Variants of a minibinder against a Halodesulfovibrio START domain-containing protein

The target, from a START domain-containing protein of Halodesulfovibrio: MNDSFFEIQQRDLAVLIEEHGETVTLTQNKADTPINMMISSVPDAPNWVREYRQRDETNWFVARVVGSDLPTGLSAKVAVTDSIGTKFTMQDFKPIGRPHNGKFVGYMLALVTNTRLGGL

The starting design, an 89-residue minibinder: MSVQERIHERLEKLAKENGFELKRFFLMEIYDDGNIQYWIFIRLEEASVFAEYDKKTGKIENIRLAGYLNEKVVKVFNEILEIVKEELQ

Backbone model:
Amino acid sequence: MNDSFFEIQQRDLAVLIEEHGETVTLTQNKADTPINMMISSVPDAPNWVREYRQRDETNWFVARVVGSDLPTGLSAKVAVTDSIGTKFTMQDFKPIGRPHNGKFVGYMLALVTNTRLGGL
Amino acid sequence: MSVQERIHERLEKLAKENGFELKRFFLMEIYDDGNIQYWIFIRLEEASVFAEYDKKTGKIENIRLAGYLNEKVVKVFNEILEIVKEELQ
């Protein structure tokens, strides 16, 4: 895969998220970062979420985000607050597509709304 | 010619025939543990659609529309999504 193709896919994903998503607040280590995400409800925990992280959670969502927009070092302690104040806790994440020079075009984040940040 | 290039050509022709310029066509394959899902994003001038296609179920799902929408552009989006589904089956 060449750099041109990777850059095109990342740019197209960014346009998709800008047009169909929203600006949210990503909170990690008590630091807030504005970031664009496209959040969709899903009926069950995504199959790539590790079983021990599923702990009877029932209101699952998947967020799509551009790879270059994510802070490095994401962990299960990440919280998301959407544009209308809905609070989510990230249970897991997964890269999108093939890696290119150690980077991915995007990521999927598995989020839940019925879990408080302190209740993980 | 790749499937993505063939789809792109068909979508450009359909858009032009209906008086639209195809501004973007994004198709990403999501392969996960024996399942294949496609993310489809299409922009016709000032309107766009996002949808998911699940190859296992054969269904177009989670359709989202944005921008300047009217009956004509929505009809063309529906035709576009059927072409993409047909080509990916």

The site combined helical, strand and loop surfaces of the target. Its helical part presented hydrophobic L13, V15 and L16 among polar Q9 and H20 and acidic D12 and E19. Strands and loops added hydrophobic M38, I96 and M108 and basic R64, K94 and R98.

The binder met this surface with its β-strands. Binder F26, M28, W39, F41 and F50 supplied most of the nonpolar contact, while binder R24, R43, D32 and E52 formed salt bridges with target D12, E19, K94 and R64, respectively. Each trial mutated the baseline, meaning the best design up to that point. All structures and outcomes were computed, with designs compared by interface scores, and none was measured experimentally.

Trial 1, N35T, scored below the baseline. Binder N35, on strand 2, had no stable contact with the target, yet the threonine variant could not be placed on the target with confidence. The contacts did not explain this result.

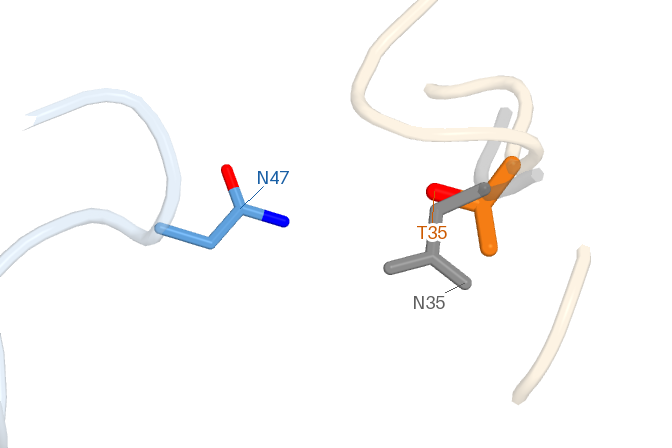
N35T laid onto the earlier design's pose near target N47, with the old side chain in gray, the new one in orange and the target in blue. Here and below, any dashes link polar atoms that lie close in one sampled model; the text goes by what most predictions agree on, which may be fewer bonds.

Trial 2, R24M + I30V + V49Q, scored about level with the baseline and was not kept. On binder strand 1, methionine gave up the salt bridge of R24 to target D12 but still lay against D12 and V15, and valine settled against target I96, which isoleucine had only grazed. Binder position 49, on strand 3, stayed at the fringe of target H20. The salt bridge may have been dispensable, or the other mutations may have offset its loss.

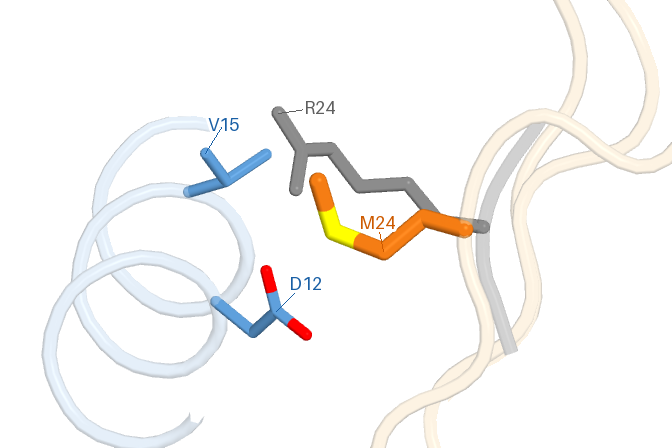
R24M beside target D12 and V15.

Trial 3, R43T, scored above the baseline and replaced it. The arginine on binder strand 2 had paired with target E19, whereas the shorter threonine made no lasting contact. Elsewhere, binder R24 gained packing against target D12 and binder F26 against target Q9, while binder F41 drew away from target E19 and binder R64 from target H20. A better seating of strand 1 may have outweighed the lost charge pair.

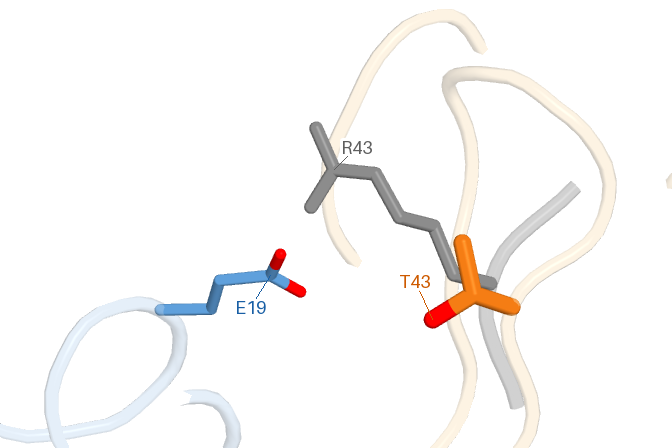
R43T beside target E19.

In trial 4, F41L scored far below the new baseline. The ring of binder F41, on strand 2, had covered target V15, L16 and H20, and with leucine no reliable complex was predicted. Leucine is hydrophobic too, but smaller and not flat, so it probably covered too little of the helix in this background.

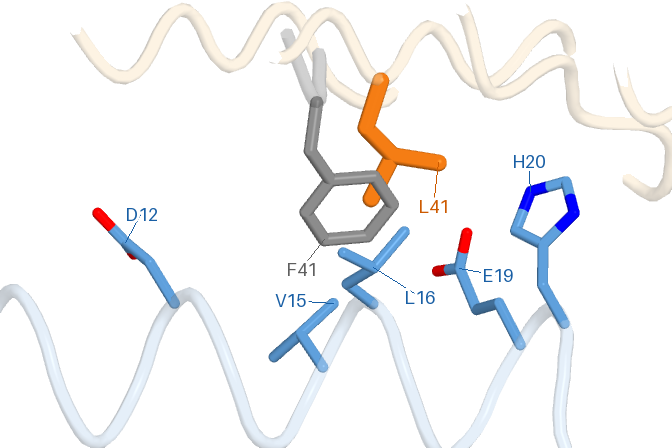
F41L facing target D12, V15, L16, E19 and H20.

Trial 5, F26I, also scored far below the baseline. Binder F26, on strand 1, had rested against target Q9, D12 and L13, and the isoleucine variant had no dependable placement. The shorter, branched side chain may have lacked the reach that this arrangement required.

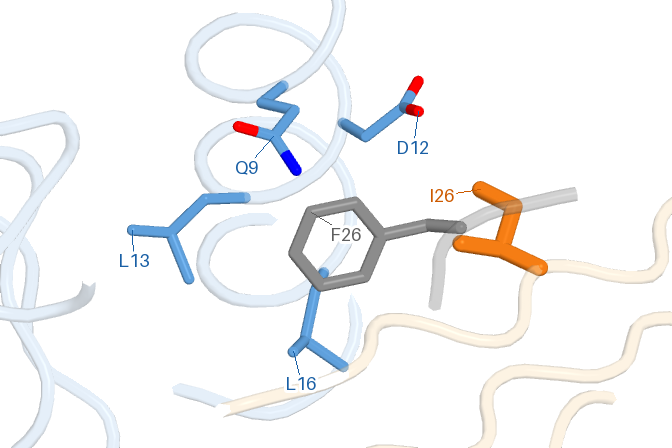
F26I facing target Q9, D12, L13 and L16.

Trial 6 combined Q4G + F41L + L65I and scored below the baseline. Binder L41 held target L16 but lost V15 and H20. Binder position 4, in helix 1, still had no stable contact, and position 65, on strand 5, still only brushed target H20. Binder R24 switched its salt bridge from target D12 to E19, which also accepted a hydrogen bond from binder T43. These polar contacts may be why the drop was smaller than with F41L alone.

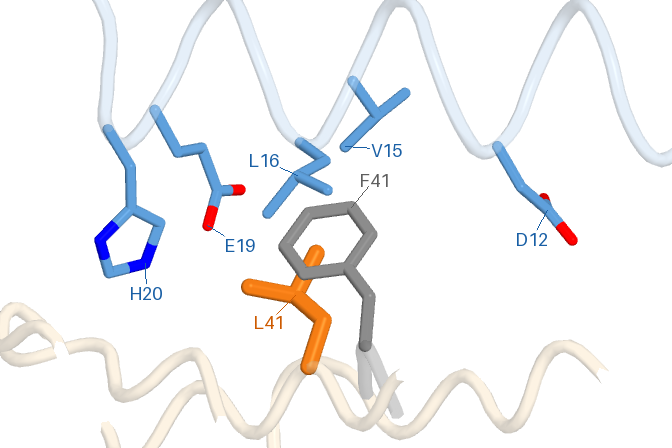
F41L with target V15, L16, E19 and H20 nearby.

With F41K, trial 7 scored far below the baseline. The contacts of binder F41 with target V15, L16 and H20 gave way to an uncertain placement. Although acidic target E19 was close, lysine probably suited this largely nonpolar patch poorly, since taking a charge out of water is costly.

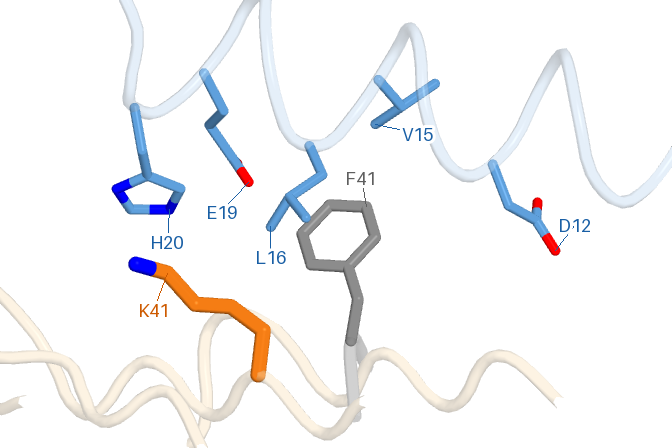
F41K opposite target V15, L16, E19 and H20.

Trial 8, R24H + F26I + I30V, scored below the baseline. Along binder strand 1, histidine stayed against target D12 and V15 without the salt bridge, isoleucine traded target Q9 for L16, and valine met target M108. The binder shifted, bringing its first helix against target N2 and F5, while binder W39, F41 and S48 lost their respective contacts with target M108, V15 and E19. The new peripheral contacts apparently did not repay these losses, though no single mutation could be blamed.

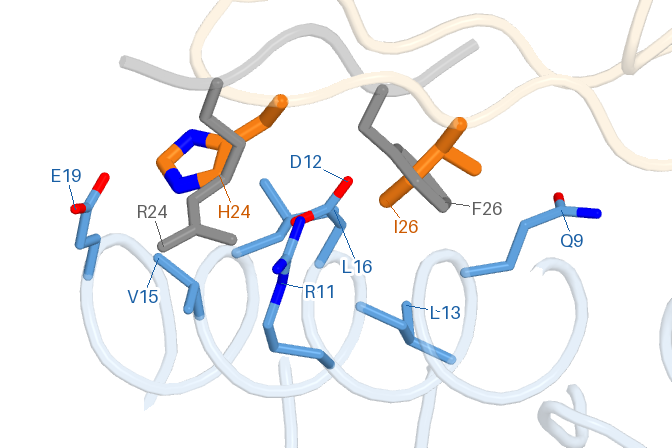
F26I and R24H near target Q9, D12, L13, V15 and L16.

Trial 9 made L69I, which scored far below the baseline. Binder L69 sat in a loop with no persistent target contact, but its isomer left the complex poorly defined. The contacts offered no explanation.

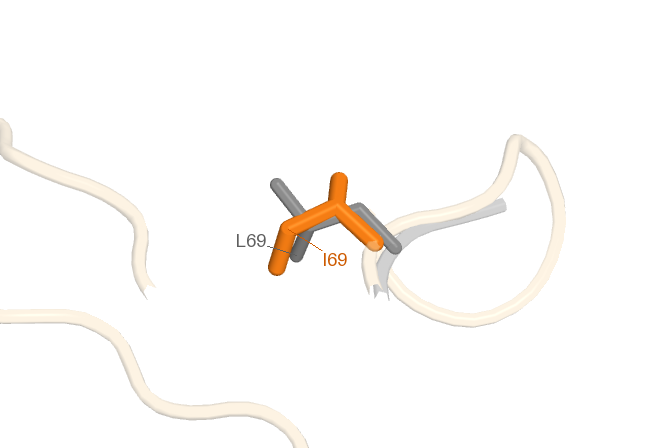
L69I laid onto the earlier design's pose, with no target residue close enough to draw.

In trial 10, W39F scored far below the baseline. From strand 2, binder W39 had touched target L13, R64, I96 and M108, linking the helical, strand and loop parts of the site. The phenylalanine variant could not be positioned reliably, which suggested that a single ring was too small to span them.

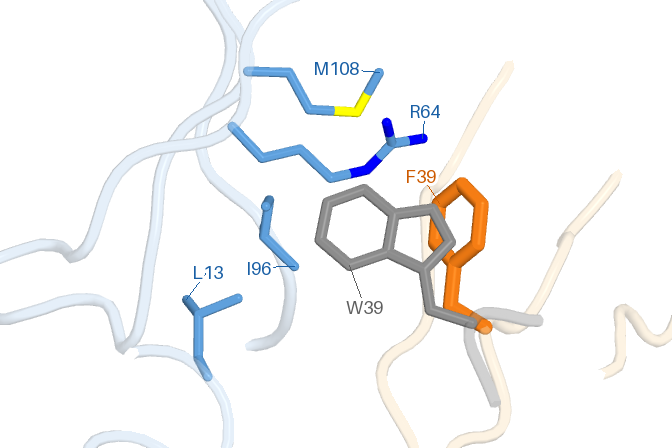
W39F among target L13, R64, I96 and M108.

Trial 11, the charge reversal E52K, scored far below the baseline. Binder E52, on strand 3, had formed a salt bridge with target R64, whereas lysine found no steady partner and was probably repelled by that arginine. The binder again shifted its first helix toward target N2 and F5, and target D12 lost both its salt bridge to binder R24 and its packing with binder F26.

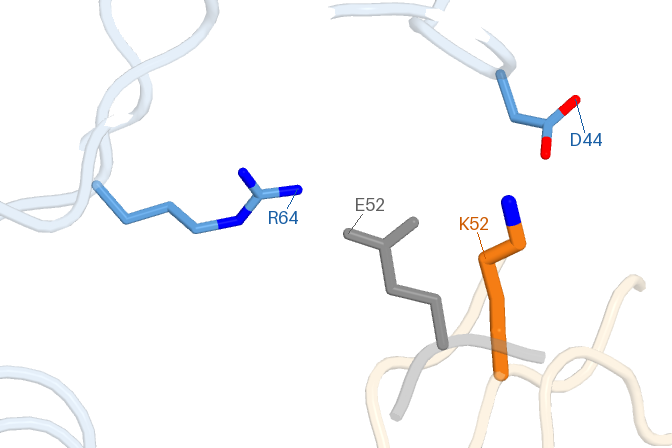
E52K near target D44 and R64.

Trial 12, Y31E + F41L + T43R, scored above the baseline, and all three mutations were carried forward. On strand 1, binder Y31 had made a backbone hydrogen bond to target K94, and glutamate instead paired with target R98. Binder L41 covered target V15 and L16 but not H20. The restored binder R43 formed a salt bridge with target E19, as did binder R24, which left target D12. Binder F26 also gained target V15, and binder M28 gained target L13.

F41L had fared badly alone, and threonine had earlier outscored arginine at binder position 43. Complementary charges on both flanks of the site may have made the smaller leucine acceptable, but Y31E was never tested alone, so the gain belonged to the combination.

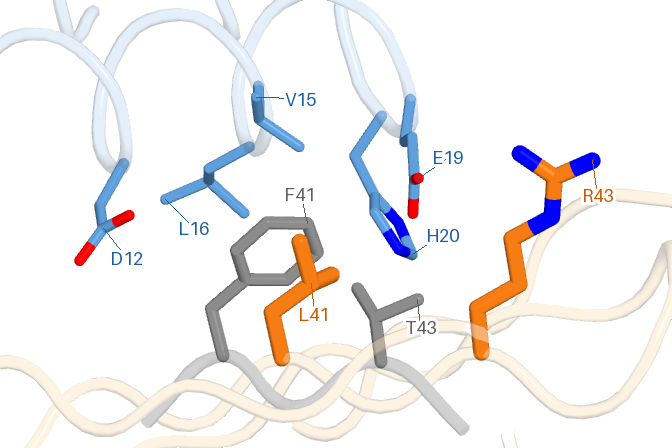
F41L and T43R facing target D12, V15, L16, E19 and H20.

Trial 13, L65I, scored about the same as the baseline, which stayed in place. Either side chain on binder strand 5 only skimmed target H20, consistent with a position that contributed little to the interface.

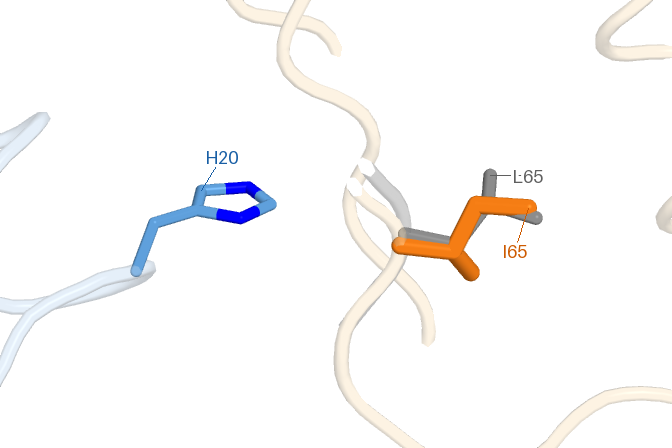
L65I near target H20.

With E52G, trial 14 scored far below the baseline. Glycine removed the carboxylate that had paired with target R64, and no trustworthy placement emerged. Glycine can also destabilize a strand, but the similar result with lysine pointed to the lost salt bridge as a shared cause.

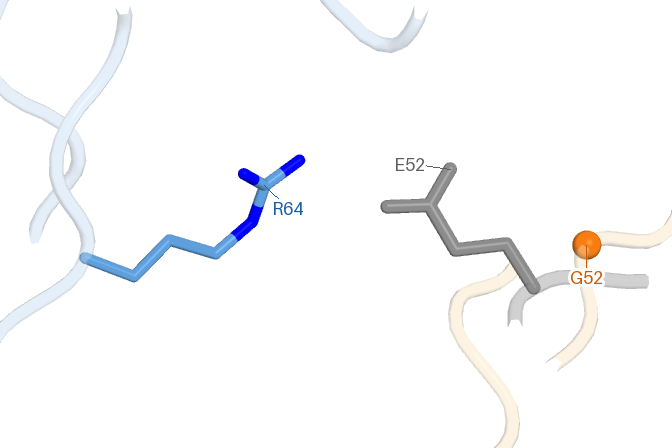
E52G opposite target R64.

Trial 15, R43H, scored far below the baseline. Histidine, shorter and mostly uncharged, reduced the salt bridge with target E19 to a hydrogen bond. Binder R24 swung from target E19 back to D12, and binder F26 and M28 lost target V15 and L13, respectively, although binder W39 gained L13. Since threonine had served well alongside binder F41 and Y31, the need for arginine seemed specific to the newer arrangement.

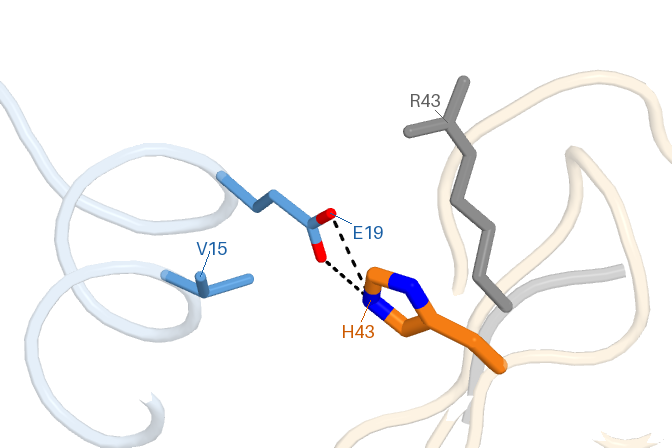
R43H beside target V15 and E19.

In trial 16, F26I scored above the baseline and was kept. Isoleucine lay against target D12 and V15, just as phenylalanine had in this background. The changes were in its neighbors: binder W39 gained target L13 and L16, and binder L41 moved from target V15 to E19. The smaller side chain may have let the tryptophan settle closer to the helix. In trials 5 and 8, by contrast, the ring being replaced had covered target Q9 and L13, which may explain why the same mutation fared so differently.

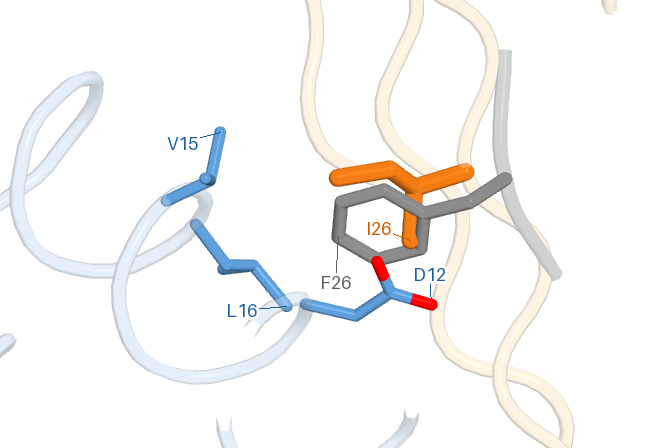
F26I beside target D12, V15 and L16.

Trial 17, M28A, scored far below the baseline. Binder M28, on strand 1, had stretched across target Q9, D12 and L13, and alanine held none of them. Binder W39 also lost target M108, and binder F50 lost target R64. The long, flexible methionine therefore seemed both to fill space along the helix and to help seat the rest of the sheet.

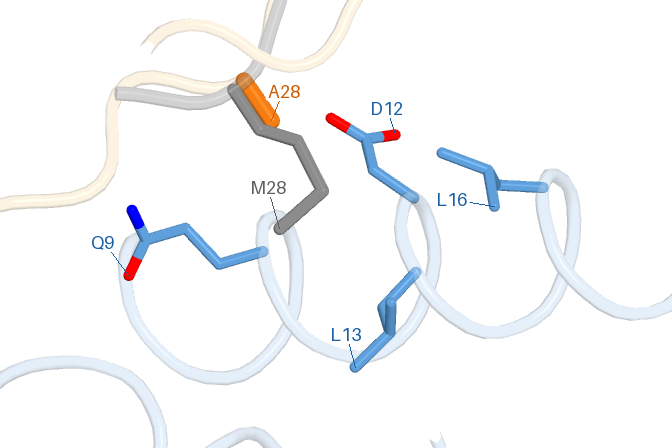
M28A facing target Q9, D12, L13 and L16.

The best design overall came from trial 16. It differed from the start by F26I + Y31E + F41L and scored far above it, with a confidently predicted interface.

Its sequence: MSVQERIHERLEKLAKENGFELKRFILMEIEDDGNIQYWILIRLEEASVFAEYDKKTGKIENIRLAGYLNEKVVKVFNEILEIVKEELQ

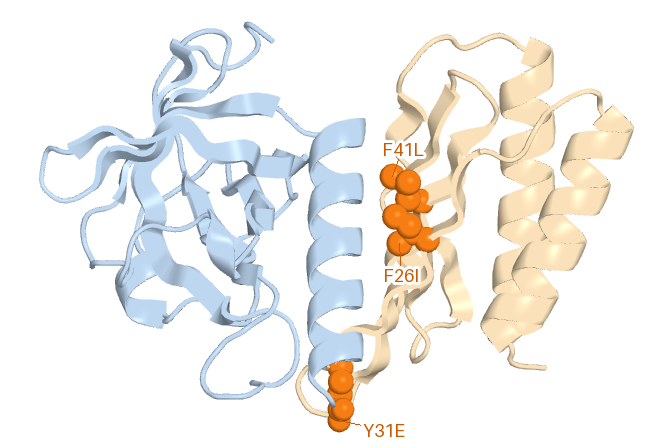
The whole final complex, with the target in pale blue, the binder in pale orange and the side chains that differ from the start as orange spheres.

For this target, the predictions favored a hydrophobic sheet face bordered by complementary charges. At its center they favored tryptophan at binder position 39, spanning target L13, L16, R64, I96 and M108, and a long nonpolar side chain, methionine, at 28. Binder F50 extended that surface, while binder S48 hydrogen-bonded to target E19 and H20, and binder R64 to target S40 and nearby backbone, though these binder positions were never varied. Binder positions 26 and 41 suited hydrophobic residues whose best size depended on context: phenylalanines in the design with Y31 and T43, but isoleucine and leucine in the best design, with E31 and R43.

Around the edge, the predictions favored acidic binder residues at 52, 31 and 32, facing target R64, R98 and K94, and arginines at 24 and 43, facing target E19. The evidence was clearest for binder E52 and, in the later designs, R43. They disfavored removing or reversing the charge at binder position 52, shrinking 28 or 39, and placing lysine at 41. Even the mild mutations N35T and L69I scored lower, so a lack of target contacts did not make a position safe to change.